Walking through a nanobody interface on SdhE

The target is SdhE, the FAD assembly factor, here from an Alphaproteobacteria bacterium; the sequence shown may be one domain of it. SdhE proteins help attach the cofactor FAD to succinate dehydrogenase. Every structure, contact and outcome described here is computed, not measured at the bench.

Target sequence: MSESQQDKVRRLIYQSCYTGTRETDTLLCQFAKDTLSDMDETELNSYEDLLELGDPAIWGIVSGQLETPANFNRLALDRLITHVKSRQ

The modelled site combines helices and loops. Its helical part includes Arg11, Gln15, Asp25, Glu48, Asp49, Leu51, Glu52, Leu53, Asp55 and Ala57, while loops supply Thr19, Gly20, Gly54, Leu66, Glu67, Pro69 and Phe72. Acidic side chains therefore lie close to nonpolar ones.

The binder is a nanobody, a single antibody domain that reaches its target mainly through three variable loops, CDR1, CDR2 and CDR3, held on a framework. Residues are numbered sequentially along each chain, not by an antibody scheme.

Starting design: QVQLQESGGGLVQAGGSLRLSCAASGNISSIRGMGWYRQAPGKEREFVAAISSRGITFYADSVKGRFTISRDNAKNTVYLQMNSLKPEDTAVYYCASLRYGYWGQGTQVTVSS

Here is the predicted structure of the unmutated complex.
Amino acid sequence: MSESQQDKVRRLIYQSCYTGTRETDTLLCQFAKDTLSDMDETELNSYEDLLELGDPAIWGIVSGQLETPANFNRLALDRLITHVKSRQ
Amino acid sequence: QVQLQESGGGLVQAGGSLRLSCAASGNISSIRGMGWYRQAPGKEREFVAAISSRGITFYADSVKGRFTISRDNAKNTVYLQMNSLKPEDTAVYYCASLRYGYWGQGTQVTVSS
Repeated sequence: MSESQQDKVRRLIYQSCYTGTRETDTLLCQFAKDTLSDMDETELNSYEDLLELGDPAIWGIVSGQLETPANFNRLALDRLITHVKSRQ
Repeated sequence: QVQLQESGGGLVQAGGSLRLSCAASGNISSIRGMGWYRQAPGKEREFVAAISSRGITFYADSVKGRFTISRDNAKNTVYLQMNSLKPEDTAVYYCASLRYGYWGQGTQVTVSS
């Protein structure tokens, strides 16, 4: 059996809080705790891809200075961008 | 527990092409996102390209349109096709397993004018 969606949410919260740089973890940890349980599978997959691409991709995309990859789920990204802007 | 080995570097004239490879071995089940960084003499290491385990790619602006990252999961290998090379691309290129901190030893790319 594959990973359940609940287990995937738990794993992605952990990865958001602990596996990046201190700056990225601080940004993403609260977002993940607040939001990932509300995401559907396509949103979660896009968020997972973003974490795998790493800090340069995360910060470049979130800041709006770099274009998002093709086939990226825009709703998941918009949630994250809104979160980042609300903390400024 | 994971070894990353780059290959394919060398000397090339401006406008030329090179293809870098990064082979992963060891406990490869822990490898997900992979990428390339580079470091020129006297400069900080900078991001070049990344690819997720699902194949989503992302590029630094300075290489977009010229470089293509790809992966062959059956061979546990990631590639960087570098076209239209410029002297500014001269650097040691490092393969990395993103977010989990495995790095290769690097391969030199030198682009002459």

In the starting model, the binder's Arg32 (CDR1) forms salt bridges with the target's Glu48 and Glu52, though it also sits near the positively charged Arg11. In CDR2, Ser52 hydrogen-bonds to Asp49, Ser53 to Glu52, and Arg54 forms a salt bridge with Asp49. Ile56 and Phe58 cover nonpolar parts of the target, helped by the framework's Phe47. In CDR3, Leu98 rests against Glu52 and Leu53, Arg99 forms salt bridges with Asp25 and Asp55, and Tyr100 contacts Gln15 and Thr19.

1. The variant carries one substitution in CDR3, arginine 99 to glycine. Predicted affinity stays about the same, so the starting design remains the best design so far. Arg99 makes salt bridges with the target's Asp25 and Asp55 and hydrogen bonds to Thr19 and the backbone of Gln15. Glycine keeps only slight contact with Thr19 and Glu52. The salt bridges from the binder's Arg32 also disappear from the model, while Phe58 gains contact with Phe72. The contacts do not explain why so much can be lost at so little predicted cost.

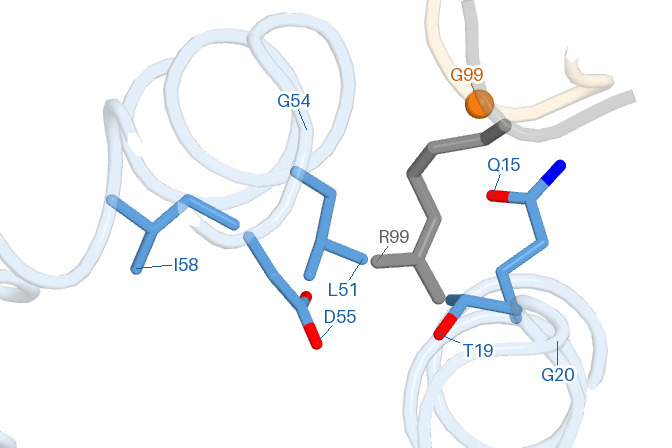
Arginine 99 to glycine, with the old side chain in gray, the new residue in orange and the target's residues, including Gln15, Thr19 and Asp55, in blue. Here and below, any dashes link polar atoms that lie close in one sampled model; the text counts only contacts that most of the models share.

2. Here the substitution is serine 52 to histidine, in CDR2. Predicted affinity falls sharply, and the best design so far stands. Ser52 is a small residue that hydrogen-bonds to the target's Asp49 and lies against Asp49 and Glu52. With histidine, the model finds no placement it can trust, so there are no new contacts to read. A likely reason is size: histidine is much bulkier than the serine it replaces.

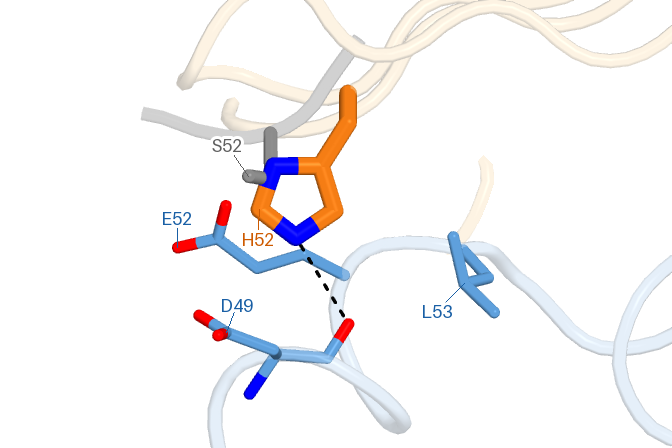
Serine 52 to histidine, shown near the target's Asp49, Glu52 and Leu53.

3. This variant changes isoleucine 56 to methionine, also in CDR2. Predicted affinity rises, and the variant becomes the best design so far. Both side chains sit against the target's Asp49, Pro69 and Phe72, so the direct contacts are preserved. Around them, the binder's Phe47 gains contact with Leu66 and Phe58 with Phe72, while Phe58 gives up Ala57 and Leu66, and Ala50 gives up Leu53. Methionine is nonpolar like isoleucine but unbranched and more flexible, which may help it settle on this surface.

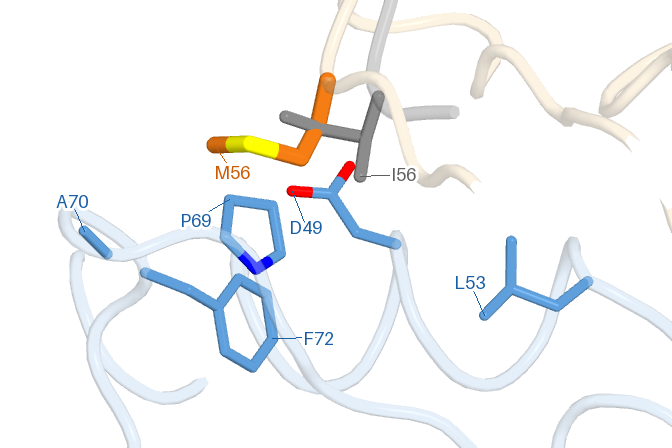
Isoleucine 56 to methionine, beside the target's Asp49, Pro69 and Phe72.

4. Arginine 54 to tyrosine is the substitution, again in CDR2. It is expected to hurt binding badly, and the best design so far is unchanged. Arg54 forms a salt bridge with the target's Asp49 and rests against Asn45. No reliable placement emerges for the tyrosine variant. Tyrosine is large enough to make contacts, but it carries no positive charge to pair with Asp49, and that is the probable weakness.

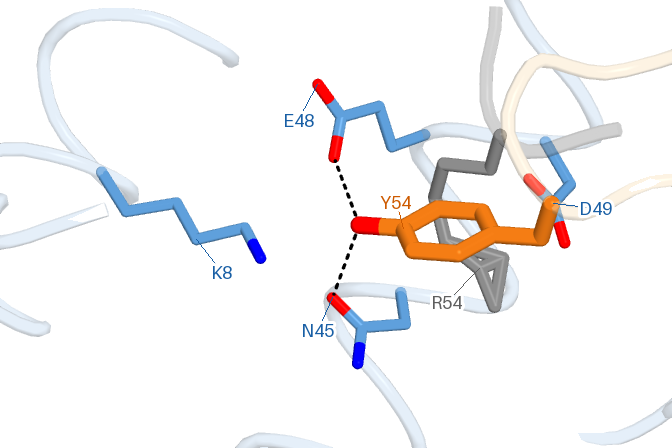
Arginine 54 to tyrosine, with the target's Asn45, Glu48 and Asp49 nearby.

5. At the same position, the next variant has arginine 54 to asparagine. Predicted affinity again drops a long way, and the substitution is not carried forward. The contacts at stake are the same: the salt bridge to the target's Asp49 and the packing against Asn45. Asparagine is polar but shorter and uncharged, and the model cannot place this variant with confidence either. Tyrosine and asparagine differ greatly in size and shape, yet both lack arginine's charge, so the lost charge pairing is a reasonable inference for both.

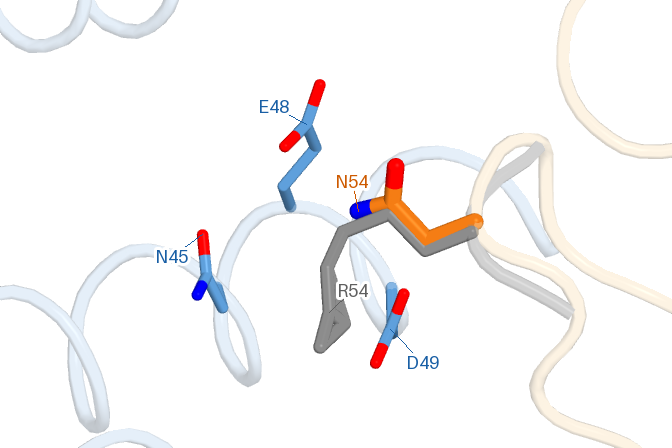
Arginine 54 to asparagine, with the variant laid onto the earlier design's pose, near the target's Asn45, Glu48 and Asp49.

6. The substitution moves to CDR1: glycine 33 to histidine. The outcome is a large predicted loss, leaving the best design so far in place. Gly33 has no side chain and makes only light contact with the target's Glu52. Once histidine is there, the model yields no dependable arrangement of the two proteins. Since the glycine contributes so little contact, the trouble probably comes from what is added, namely bulk where there was none.

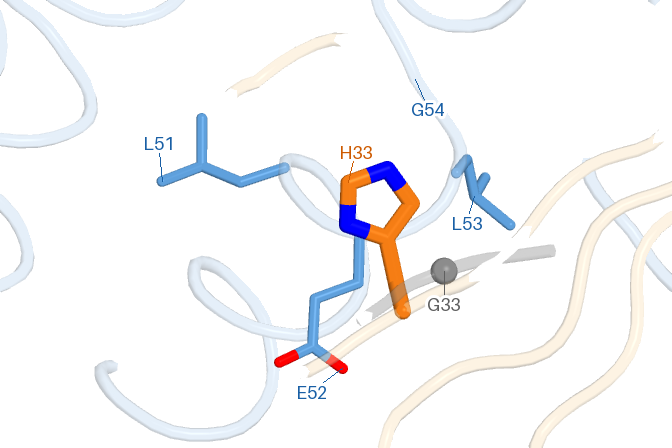
Glycine 33 to histidine, close to the target's Leu51, Glu52, Leu53 and Gly54.

7. This variant has methionine 56 to aspartate, in CDR2. Predicted affinity falls far below that of the best design so far, which keeps its methionine. Met56 lies against the target's Asp49, Pro69 and Phe72. The aspartate variant has no trustworthy placement. Aspartate is short and negatively charged, so it would probably repel Asp49 and offer little to the nonpolar Pro69 and Phe72.

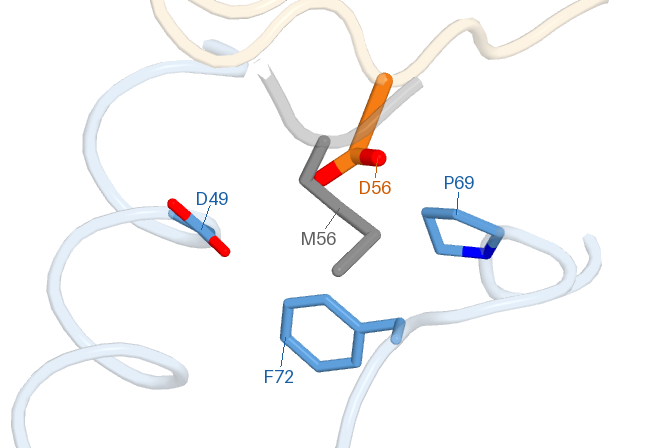
Methionine 56 to aspartate, facing the target's Asp49, Pro69 and Phe72.

8. Phenylalanine 58 to leucine is a nonpolar exchange near the end of CDR2. It leaves predicted affinity about level, and the best design so far keeps its phenylalanine. Phe58 touches the target's Leu53, Ile61, Thr68, Pro69 and Phe72. Leucine holds on to Leu53, Ile61 and Pro69, drops Thr68 and Phe72, and picks up Ala57 and Leu66. Nearby, the binder's Phe47 loses its contacts with Ala57 and Leu66. One nonpolar side chain replaces another here, and the gains and losses may roughly cancel.

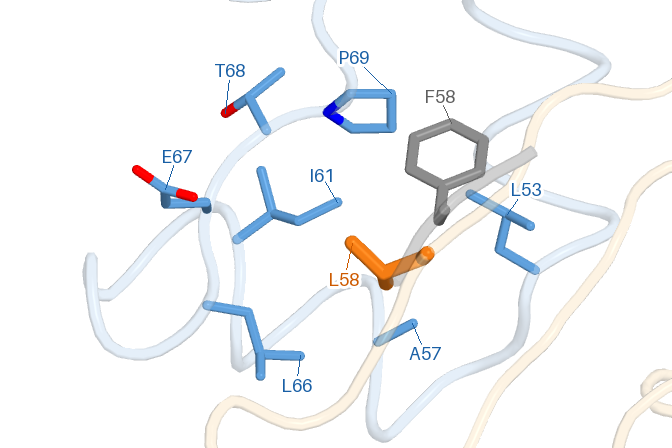
Phenylalanine 58 to leucine, among the target's Leu53, Ala57, Ile61, Leu66 and Pro69.

9. Serine 52 to glutamate returns to the middle of CDR2. The substitution is expected to hurt severely, and the best design so far does not change. Ser52 hydrogen-bonds to the target's Asp49. In the variant, the whole nanobody sits differently on the target, and the binder's new glutamate lies against Tyr14 instead. A negative charge beside the acidic Asp49 is likely to be repelled, which fits the loss of the original arrangement.

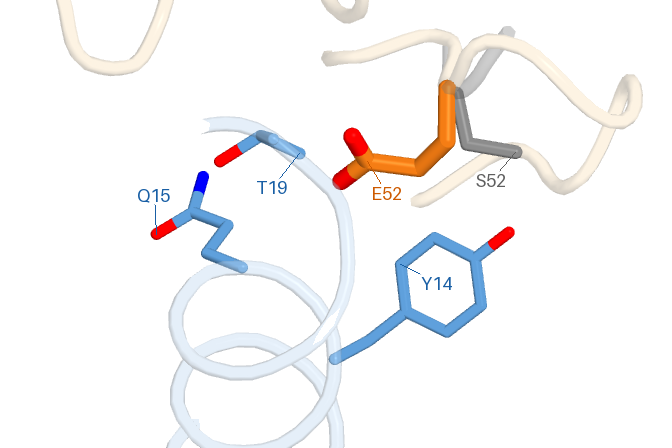
Serine 52 to glutamate, with the old binder laid onto the new pose, near the target's Tyr14, Gln15 and Thr19.

10. In CDR3, the substitution is tyrosine 100 to histidine. Predicted affinity is essentially unchanged, so the tyrosine stays. In the best design so far, Tyr100 makes only faint contact with the target's Gln15, and histidine makes no lasting contact at all. With so little at stake on either side, a flat result is unsurprising.

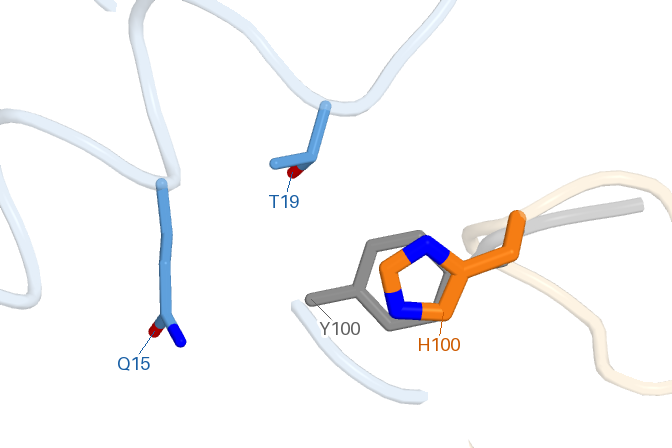
Tyrosine 100 to histidine, near the target's Gln15 and Thr19.

11. Position 58 changes again, this time phenylalanine 58 to alanine. Predicted affinity rises, and the alanine is carried forward in the new best design so far. Phe58's broad contacts shrink to light ones with the target's Leu53, Ala57 and Ile61. Meanwhile the binder's Phe47 gains Pro56, and Ala50 and Met56 both gain Leu53, although Arg32 loses its salt bridges with Glu48 and Glu52. A small side chain may leave neighboring residues room to settle closer; leucine, still fairly bulky, brings no such improvement.

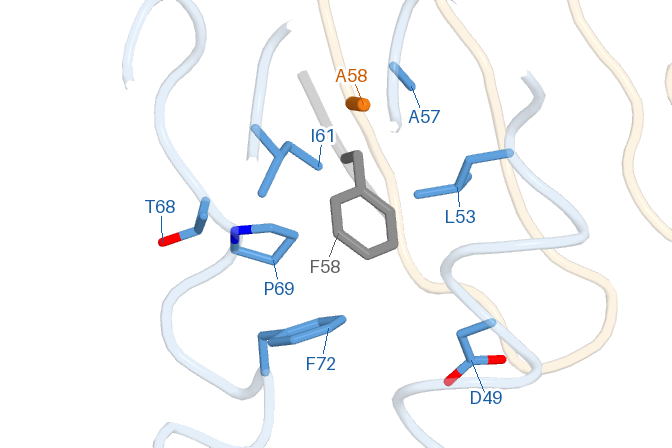
Phenylalanine 58 to alanine, with the target's Leu53, Ala57, Ile61, Pro69 and Phe72.

12. Glycine 33 to glutamate is the CDR1 substitution in this variant. Predicted affinity falls heavily, and the best design so far retains the glycine. Gly33 lightly touches the target's Glu52, and the glutamate variant gets no settled placement. Added bulk is the explanation that also suits histidine at this position; here a negative charge close to Glu52 probably makes matters worse.

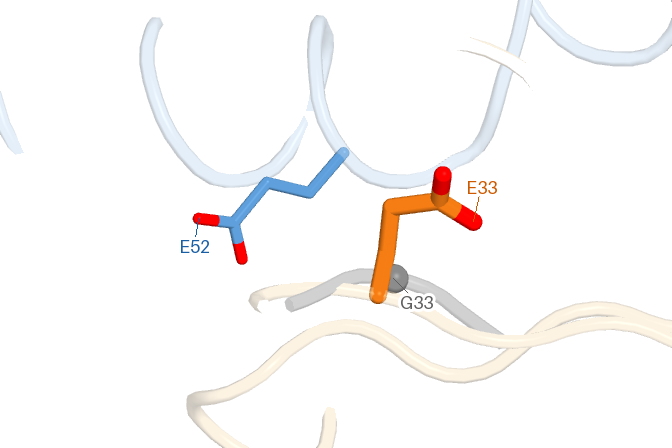
Glycine 33 to glutamate, next to the target's Glu52.

13. This variant carries serine 52 to aspartate. It is predicted to bind far more weakly, and the best design so far is kept. Ser52 hydrogen-bonds to the target's Asp49 and also rests against Glu52. Aspartate is not much larger than serine, yet the model cannot settle on a placement. Size alone is therefore a poor explanation, and repulsion between its negative charge and those two acidic residues is the likelier one.

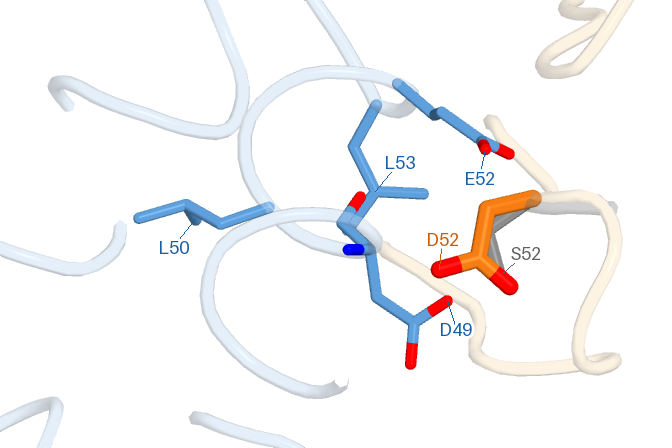
Serine 52 to aspartate, with the variant laid onto the earlier design's pose, near the target's Asp49, Glu52 and Leu53.

14. In CDR3, leucine 98 to asparagine replaces a nonpolar side chain with a polar one. The substitution is expected to help, and it becomes part of the best design so far. Leu98 simply rests against the target's Leu53. Asparagine still touches Leu53, adds Gly54, and its side chain hydrogen-bonds to the backbone of Glu52 and Leu53. The binder's Arg32 also recovers its salt bridges with Glu48 and Glu52, while Arg99 loses a hydrogen bond to the backbone of Thr19. The new hydrogen bonds plausibly account for some of the gain.

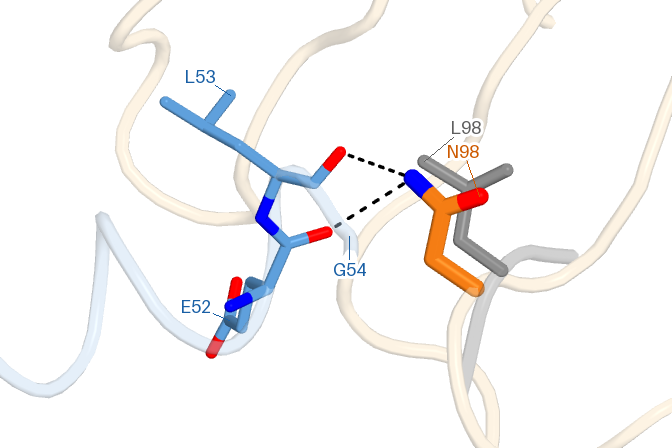
Leucine 98 to asparagine, beside the target's Glu52, Leu53 and Gly54.

15. Serine 52 to arginine puts a positive charge next to acidic target residues. Even so, predicted affinity collapses, and the best design so far is unaltered. Ser52's hydrogen bond to the target's Asp49 and its contact with Glu52 have no readable replacement, because the variant lacks a credible placement. Opposite charges should attract, so the likely obstacle is arginine's length and bulk.

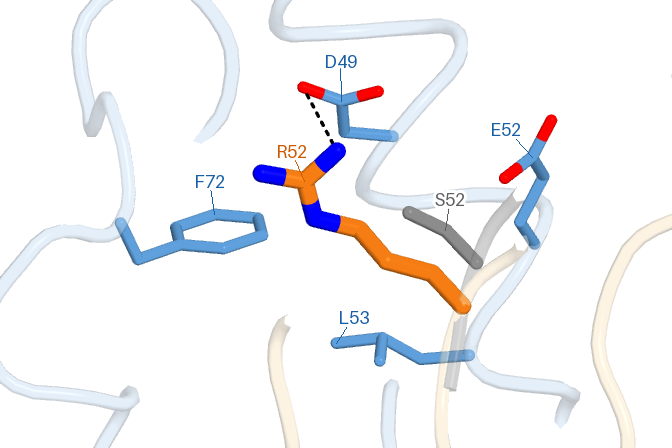
Serine 52 to arginine, near the target's Asp49, Glu52, Leu53 and Phe72.

16. The substitution is tyrosine 59 to tryptophan, at the edge of CDR2. Predicted affinity does not move appreciably, and the tyrosine remains. Both aromatic side chains only graze the target's Leu66. The binder's Lys64 loses its packing against Glu67, with no clear effect on the outcome. The extra size of tryptophan finds little additional target surface to use.

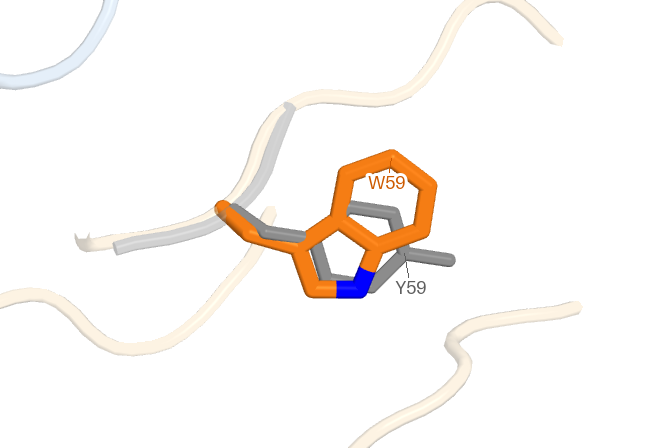
Tyrosine 59 to tryptophan, with no target residue close enough to be drawn.

17. Arginine 32 to alanine removes a charged side chain from CDR1. Predicted affinity holds steady, so the best design so far keeps the arginine. Arg32 forms salt bridges with the target's Glu48 and Glu52, but it also lies near the like-charged Arg11. Alanine retains only packing against Glu52. Relief from Arg11 may offset part of what the salt bridges provide, though the contacts cannot settle the point.

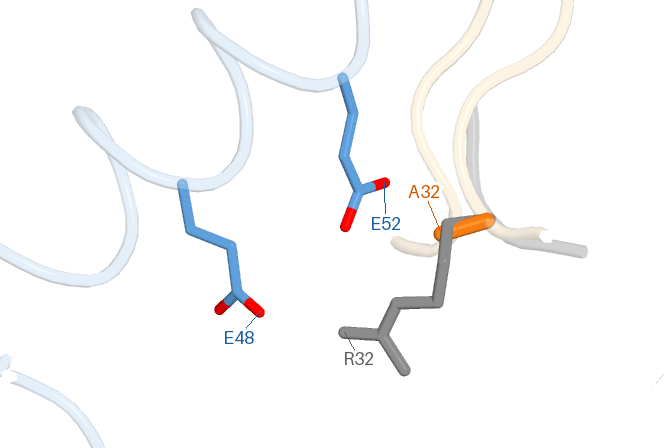
Arginine 32 to alanine, near the target's Glu48 and Glu52.

18. Tyrosine 100 to serine is another CDR3 substitution. Predicted affinity rises, and this variant is now the best design so far. Tyr100 merely brushes the target's Gln15, while serine makes no steady contact. Elsewhere, the binder's Ala58 gains contact with Leu53 and Arg99 with Gly20, whereas Lys64 loses packing against Glu67. Nothing at position 100 itself explains the improvement, particularly as histidine, which also lacks steady contact, leaves the prediction flat.

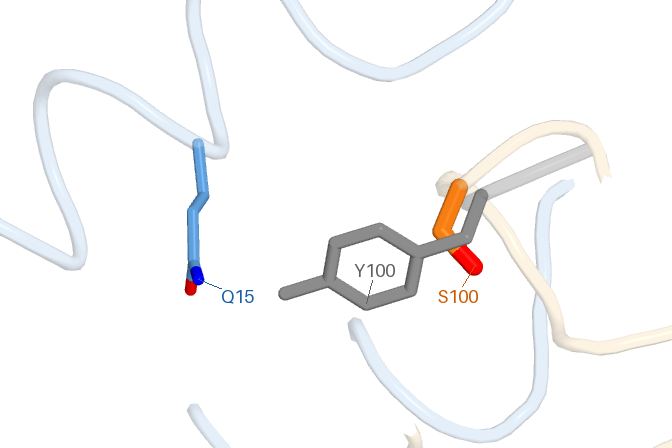
Tyrosine 100 to serine, near the target's Gln15.

19. The substitution is methionine 34 to tyrosine, in CDR1. Predicted affinity stays about where it was, and the methionine is retained. Either side chain makes just a passing contact with the target's Glu52. The binder's Ala58 loses contact with Leu53, evidently without much predicted consequence. The larger aromatic ring gains no new target contact.

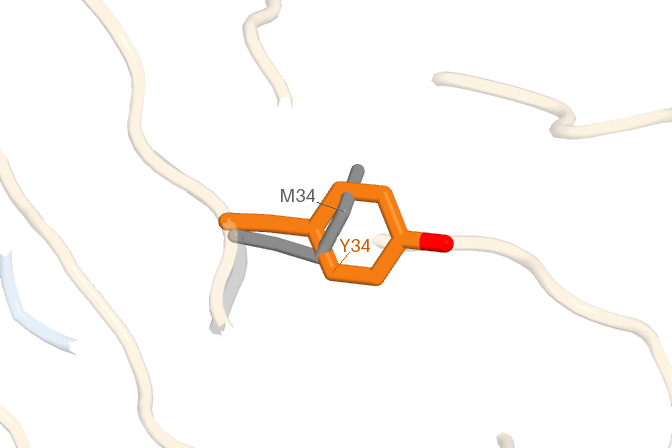
Methionine 34 to tyrosine, with no target residue close enough to be drawn.

The overall best design is the variant from paragraph 18. It combines methionine 56, alanine 58, asparagine 98 and serine 100, and its predicted affinity is far above that of the starting design.

Final design: QVQLQESGGGLVQAGGSLRLSCAASGNISSIRGMGWYRQAPGKEREFVAAISSRGMTAYADSVKGRFTISRDNAKNTVYLQMNSLKPEDTAVYYCASNRSGYWGQGTQVTVSS

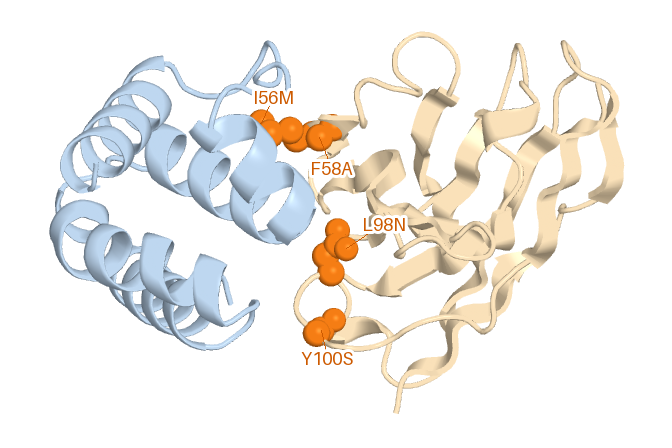
The whole final complex, with the target in pale blue, the binder in pale orange and the side chains that differ from the start as orange spheres.

What this target wants from a binder, as far as the predictions show, begins with CDR2. They favor a small, neutral residue at position 52, where serine meets the target's Asp49 and Glu52. Histidine, glutamate, aspartate and arginine all fare far worse there, so both added bulk and negative charge look risky. At position 54 they favor arginine, which pairs with Asp49; neither uncharged replacement holds up. Position 56 calls for a flexible nonpolar side chain against Pro69 and Phe72, with methionine preferred to isoleucine and aspartate best avoided.

Some positions reward restraint. Glycine is favored at position 33, where both larger replacements are predicted to be very damaging. At position 58, alanine does better than phenylalanine, while leucine merely equals phenylalanine. More contact from one side chain is not always better for the whole interface.

In CDR3, the predictions favor asparagine at position 98, where it can hydrogen-bond to the backbone of Glu52 and Leu53. Serine is preferred at position 100, for reasons the contacts leave open. Arg32 and Arg99 form conspicuous salt bridges in the final model, yet removing either one, each in a different earlier design, changes little. They are reasonable to keep but not shown to be essential. Phe47, Ala50, Ser53 and Lys64 also touch the target in the final model, but no variant changes them, so their importance remains untested.